# A minibinder on the surface of dihydroneopterin aldolase

The surface we are looking at belongs to bacterial dihydroneopterin aldolase. The binder covered a short helix bearing a tryptophan, the loop and strands beside it, and a second, largely hydrophobic loop. Every structure and binding effect here was computed, and none was measured.

Here is the target: MDTIFLSEVKVETRLGVPDWERLTPQTIILDIEIGMPHSSSCQTDAIEDTIDYGQVVTRIRKTLKEHSFKLVEALAEHVCQIILKEFGAPWVKIKVAKPGILPGLKALGVMIERRQKA

And here is the starting design, a helical minibinder of 67 residues: SRERRELRRLIRAALRRPDAYLEEARRRIARYLAYEYGAELEYAEYYVQNLPDFEKKLREYLAVLQQ

In silico complex, binder last:
Amino acid sequence: MDTIFLSEVKVETRLGVPDWERLTPQTIILDIEIGMPHSSSCQTDAIEDTIDYGQVVTRIRKTLKEHSFKLVEALAEHVCQIILKEFGAPWVKIKVAKPGILPGLKALGVMIERRQKA
Amino acid sequence: SRERRELRRLIRAALRRPDAYLEEARRRIARYLAYEYGAELEYAEYYVQNLPDFEKKLREYLAVLQQ
């Protein structure tokens, strides 16, 4: 399956289990792979034949500004479901990273993969 | 409250004079998180020290302190 990828998408959101982590927005880093339902846009050069990844980024930034999550995996699931349900993707893989949270770590986060159900 | 007013004043000073007040603002914000919200102090200090774009964070914390 051909994929569209979005690398190092920086998003501001409120995230964390302790309340004090959610007092102010924090920047997280998303890496997203989106399955293409078919490759016809590779031949037609038509945006209606592909997933509009510009609008995907806009939608993600909007929803993560409006929602607050405690768990990184809940945030990751939320984003995946938007891409599957609102953008009609057959498949999505996301990595959500919180940089600079623990001493000795560059980042921590989750990587999840979801598929459209029949 | 005097502590919130003093912290707001320090944040405004750090926004005007980062070279003079930025490190004090980091320490005082970490203490605010620990004392008002129960964060573990050393973890709060590490968290605040590693916040990117700290001048923007100062403005965000100022808004929190103003309710």

Each candidate was made by mutating the best design so far and was compared with it.

## Around the target's tryptophan

We begin with L33M, in the binder's second helix, where leucine rested against the target's W20. The predicted effect was negative, and the binder could not be placed reliably. Perhaps flexible methionine supported the tryptophan less well than a branched side chain.

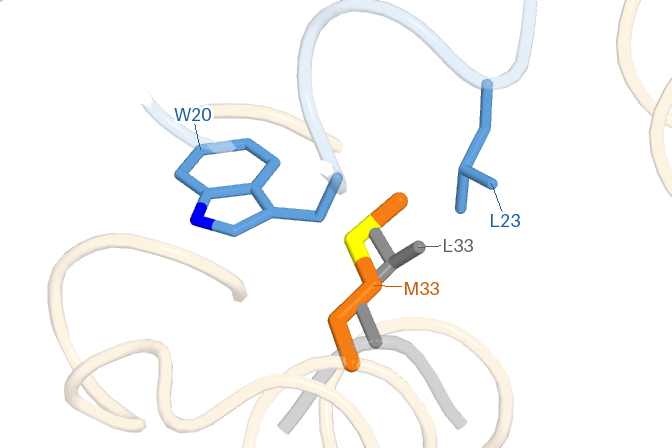
L33M beside target W20 and L23, with the old side chain gray, the new one orange and target residues blue. Each close-up shows one of several predicted models, with close polar atoms joined by dashes; the description keeps to bonds found in a majority of the models.

Next came Y43W with Y46R, in the third helix. Both tyrosines touched target I101 and L102; Y43 also reached W20, and Y46 reached G100 and P103. The pair was expected to reduce affinity. No dependable pose emerged, and neither mutation could be singled out.

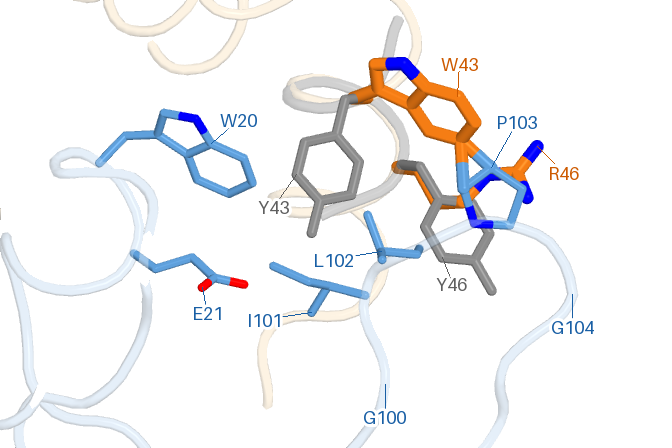
Y43W and Y46R with target W20, E21 and the loop from G100 to G104.

Y43L with Y47D replaced two rings that both met target W20 and I101, with Y43 touching L102 as well. The predicted effect was strongly negative. The binder's position became uncertain, possibly because aromatic surface was lost while a charge arrived beside hydrophobic residues.

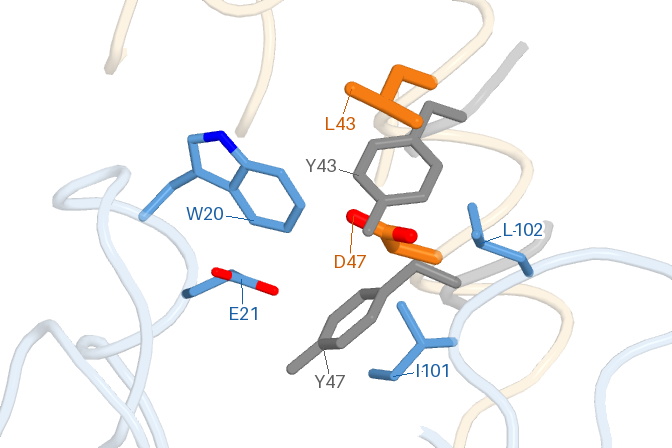
Y43L and Y47D near target W20, E21, I101 and L102.

## The target's short helix and the adjoining loop

E60Y changed a glutamate in the binder's fourth helix that lay against target T24 and P25, close to the negatively charged E12. It was expected to enhance affinity and was carried forward. Tyrosine kept the packing, and binder Y61 gained contact with target L23, although binder K56 lost its salt bridge to E12. Relief of charge repulsion was a likely reason for the gain.

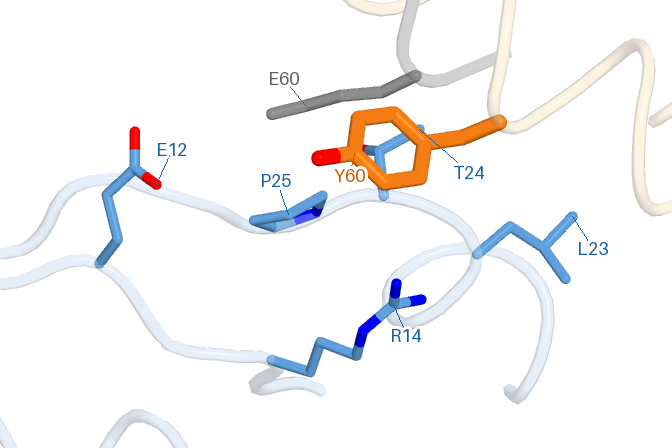
E60Y among target E12, R14, L23, T24 and P25.

Y47F removed the hydroxyl from a tyrosine that now touched target W20 and E21 and hydrogen-bonded to Q26. Predicted affinity hardly moved, so tyrosine stayed. Phenylalanine contacted those same residues and I101, suggesting that the hydrogen bond was dispensable.

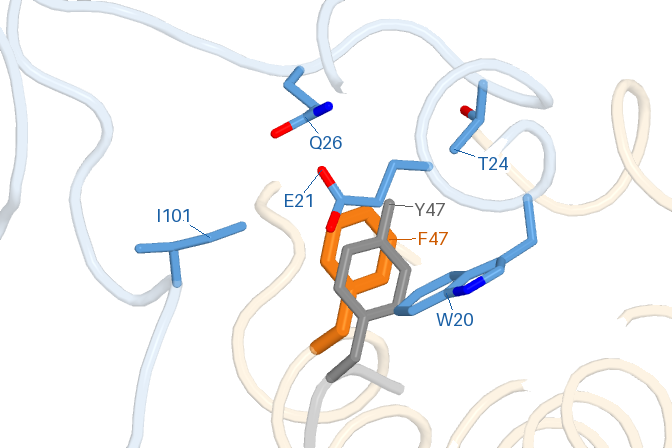
Y47F with target W20, E21, T24, Q26 and I101.

L33Y put an aromatic ring in place of the leucine against target W20. This was expected to reduce affinity sharply, and no reliable arrangement was found. The ring may have been too bulky for the space.

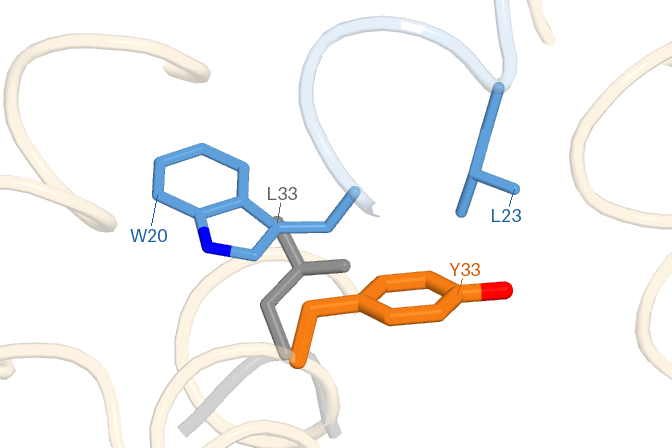
L33Y beside target W20 and L23.

In a binder loop, A39G took away a methyl group that also touched target W20. The predicted effect was large and negative, leaving the pose in doubt. Glycine might have both removed packing and loosened the loop.

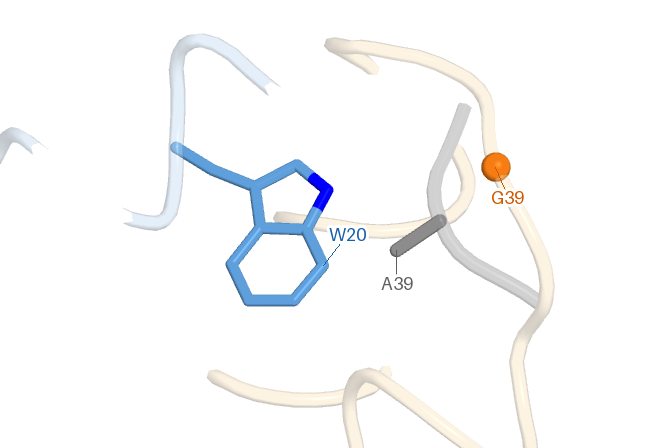
A39G next to target W20.

V64A shortened a fourth-helix valine that only grazed target L23. The predicted effect was neutral, and valine was retained. Alanine grazed L23 too, so this contact probably contributed little.

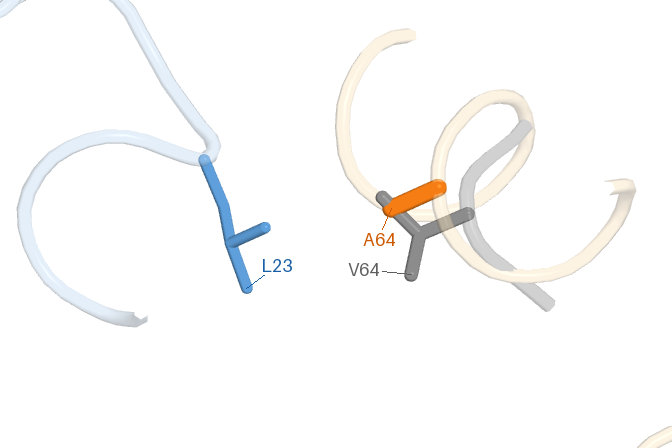
V64A next to target L23.

Y61R exchanged a tyrosine lying across target L23 and T24 for arginine. The candidate was expected to reduce affinity greatly, and its placement was unresolved. A flexible, charged chain was presumably a poor substitute for a ring against leucine.

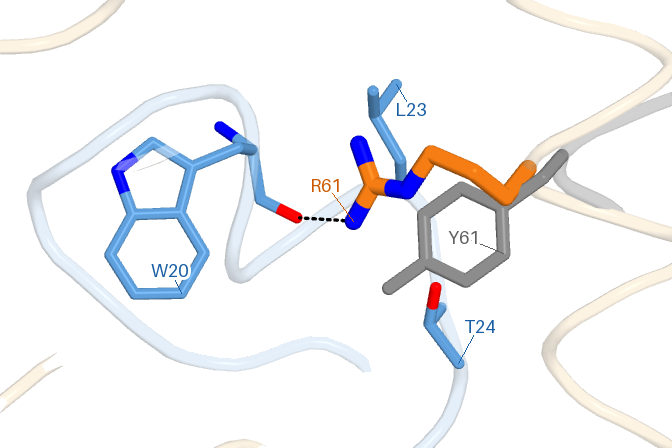
Y61R with target W20, L23 and T24.

K57Q altered a lysine that touched target T24 and hydrogen-bonded to the backbone of P25. Affinity was expected to stay about level, and lysine remained. Glutamine preserved the backbone bond and formed another to T24, suggesting that donating a hydrogen bond mattered more than carrying a charge.

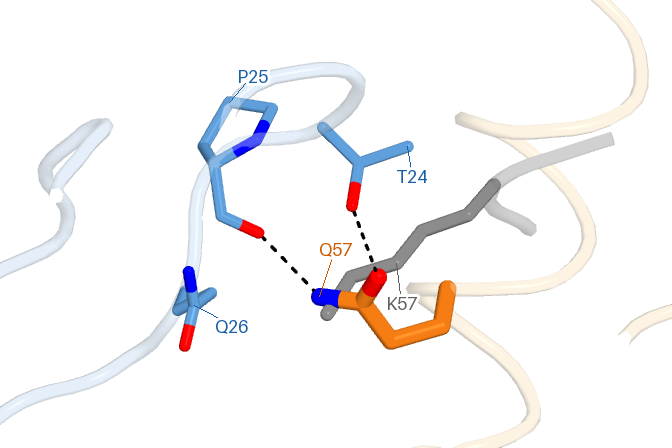
K57Q alongside target T24, P25 and Q26.

## From the tryptophan to the target's strands

The next candidate combined L33I, at the leucine against target W20, with P52Q, at a loop proline that had no consistent target contact. The predicted effect was positive, and both mutations joined E60Y in the best design so far. Isoleucine still met W20, while glutamine reached target T27. A wider footprint may have helped, though either mutation could have contributed.

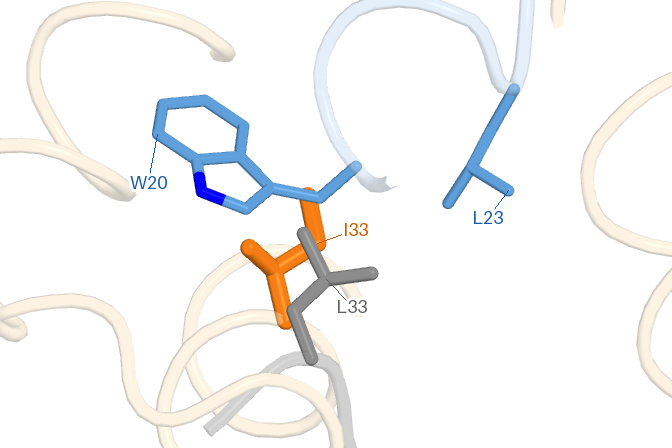
L33I beside target W20 and L23.

K57Y replaced the lysine that now formed a salt bridge with target E12, besides touching T24 and bonding to the P25 backbone. It was expected to reduce affinity substantially. Tyrosine kept only the T24 contact, and binder Q52 lost hold of target T27. Since uncharged glutamine had been tolerated here, the lost backbone bond or the ring's bulk seemed likelier causes than the lost charge.

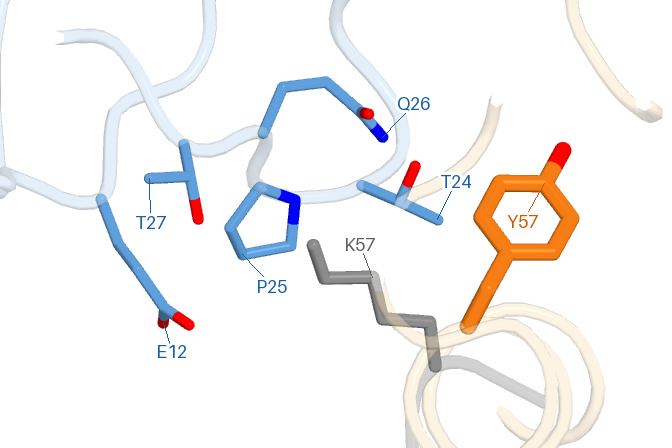
K57Y with target E12 and T24 through T27.

I33L with Y60F restored leucine where isoleucine met target W20, and removed the hydroxyl from the ring on target T24 and P25. The predicted effect was negligible, and neither mutation was adopted. Both positions kept those contacts. This hinted that P52Q had driven the earlier gain, although the accompanying Y60F prevented a clean test.

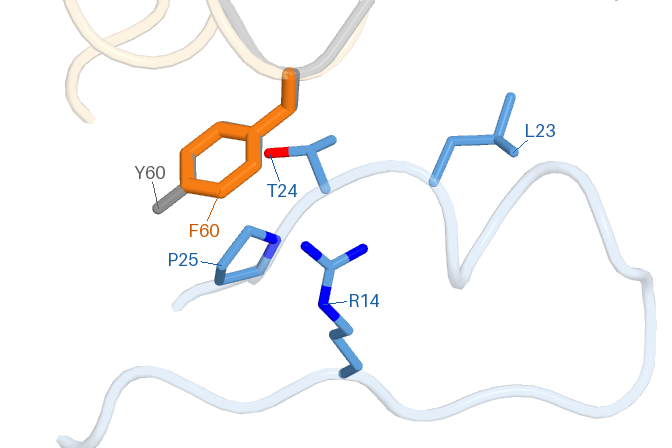
Y60F near target R14, L23, T24 and P25.

## The target's hydrophobic loop and its surroundings

Y43Q put glutamine where tyrosine by now touched target L102 and P103. The mutation was expected to enhance affinity, and it was kept. Glutamine lay against target W20 and P103 and hydrogen-bonded to the backbone of I101. Its slim amide probably suited this spot because even a hydrophobic loop offers polar backbone groups.

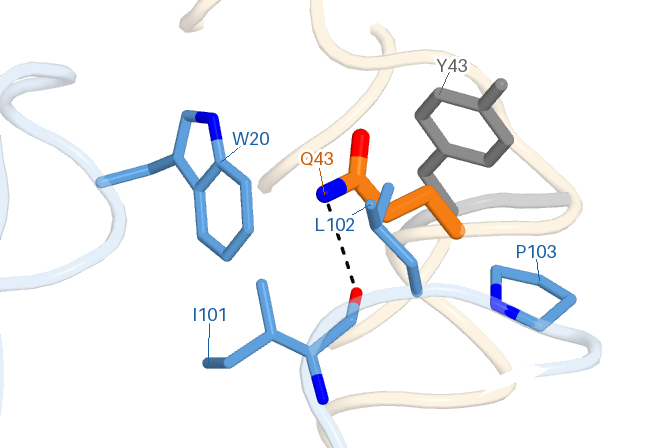
Y43Q among target W20, I101, L102 and P103.

Then came Y46S with N50Y. Binder Y46 covered target G100 through P103 and hydrogen-bonded to the L105 backbone, while binder N50 touched G100. The predicted effect was strongly negative. Serine merely brushed P103, the new tyrosine settled against that proline, and binder Q43 lost its backbone bond. Apparently a ring at position 50 could not replace the one at 46, though the mutations were not tested separately.

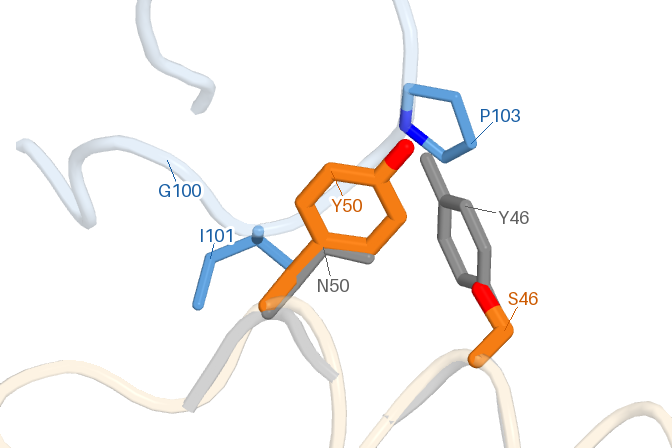
Y46S and N50Y near target G100, I101 and P103, with the old binder laid onto the new pose.

L51M changed a binder loop leucine resting on target T24 and Q26. With predicted affinity essentially unchanged, leucine stayed. Methionine touched the same residues, so either hydrophobic chain seemed adequate.

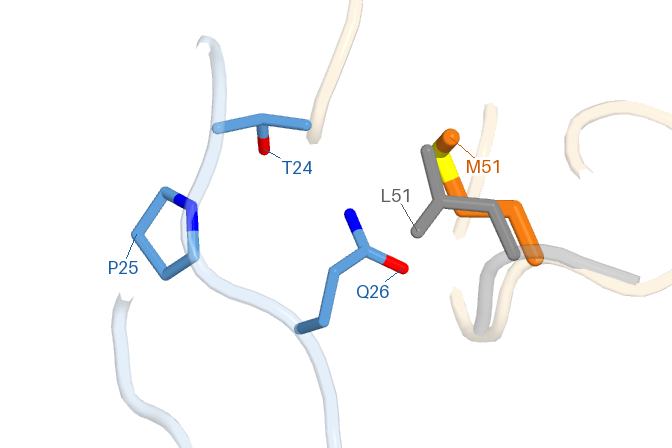
L51M alongside target T24, P25 and Q26.

Y35R replaced a second-helix tyrosine that made no lasting contact with the target. The predicted effect was neutral, and the mutation was set aside. Arginine found no steady partner either, presumably because the position lay outside the interface.

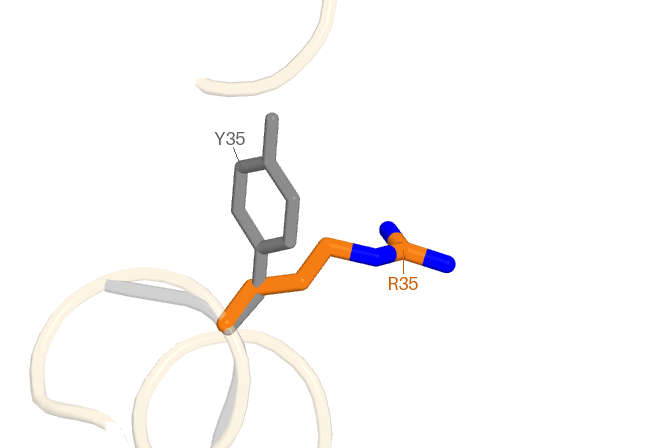
Y35R, with no target residue close enough to be drawn.

Y47F was tried in this newer setting, where the tyrosine lay against target W20 and I101. Affinity was expected to remain much the same, and tyrosine was retained. Phenylalanine held both contacts, again suggesting that the ring mattered more than its hydroxyl.

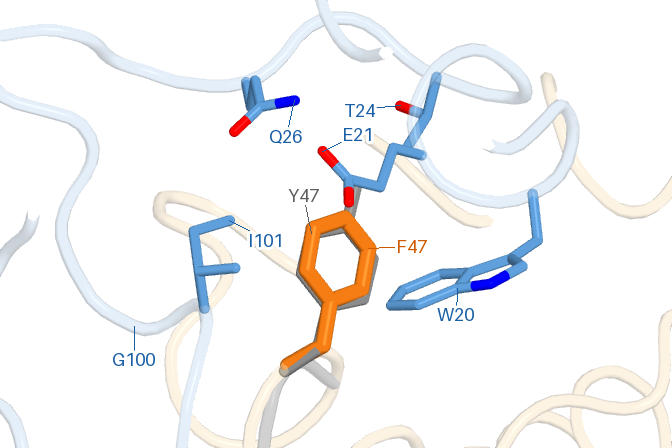
Y47F with target W20, E21, T24, Q26, G100 and I101.

## The interface as a whole

The best design overall carried L33I, Y43Q, P52Q and E60Y, which together were expected to enhance affinity greatly over the start. Its interface was modelled with confidence.

Here is its sequence: SRERRELRRLIRAALRRPDAYLEEARRRIARYIAYEYGAELEQAEYYVQNLQDFEKKLRYYLAVLQQ

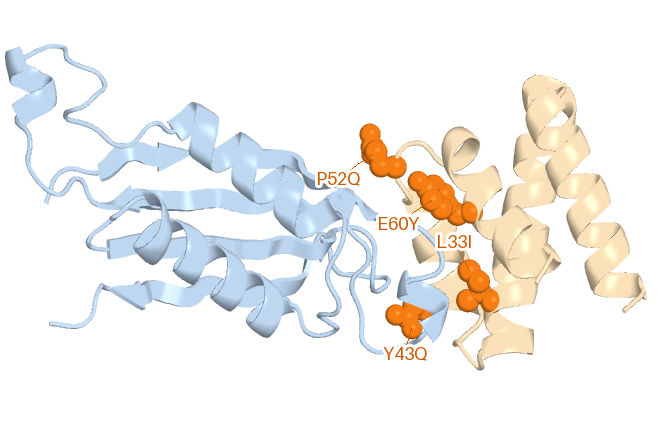
The whole final complex, with the target pale blue, the binder pale orange and side chains that differ from the start as orange spheres.

So what did this target want from a binder? Around its W20, the predictions favored close hydrophobic packing: isoleucine or leucine at binder position 33, alanine at 39, and tyrosine or phenylalanine at 47. Along the target's hydrophobic loop, they favored glutamine at binder position 43 and tyrosine at 46, both bonding to the backbone, although 46 was only ever changed alongside another position.

Across target L23 through T27, the predictions favored lysine or glutamine at binder position 57 to reach the P25 backbone, an uncharged aromatic ring at 60, tyrosine at 61, and probably glutamine at 52. Binder positions 35, 51 and 64 tolerated the substitutions tried.

The predictions argued against methionine or tyrosine at 33, glycine at 39, tyrosine at 57, arginine at 61, and a negative charge at 60 near the target's E12. They also disfavored the paired mutations that stripped the ring from binder position 46 or 47.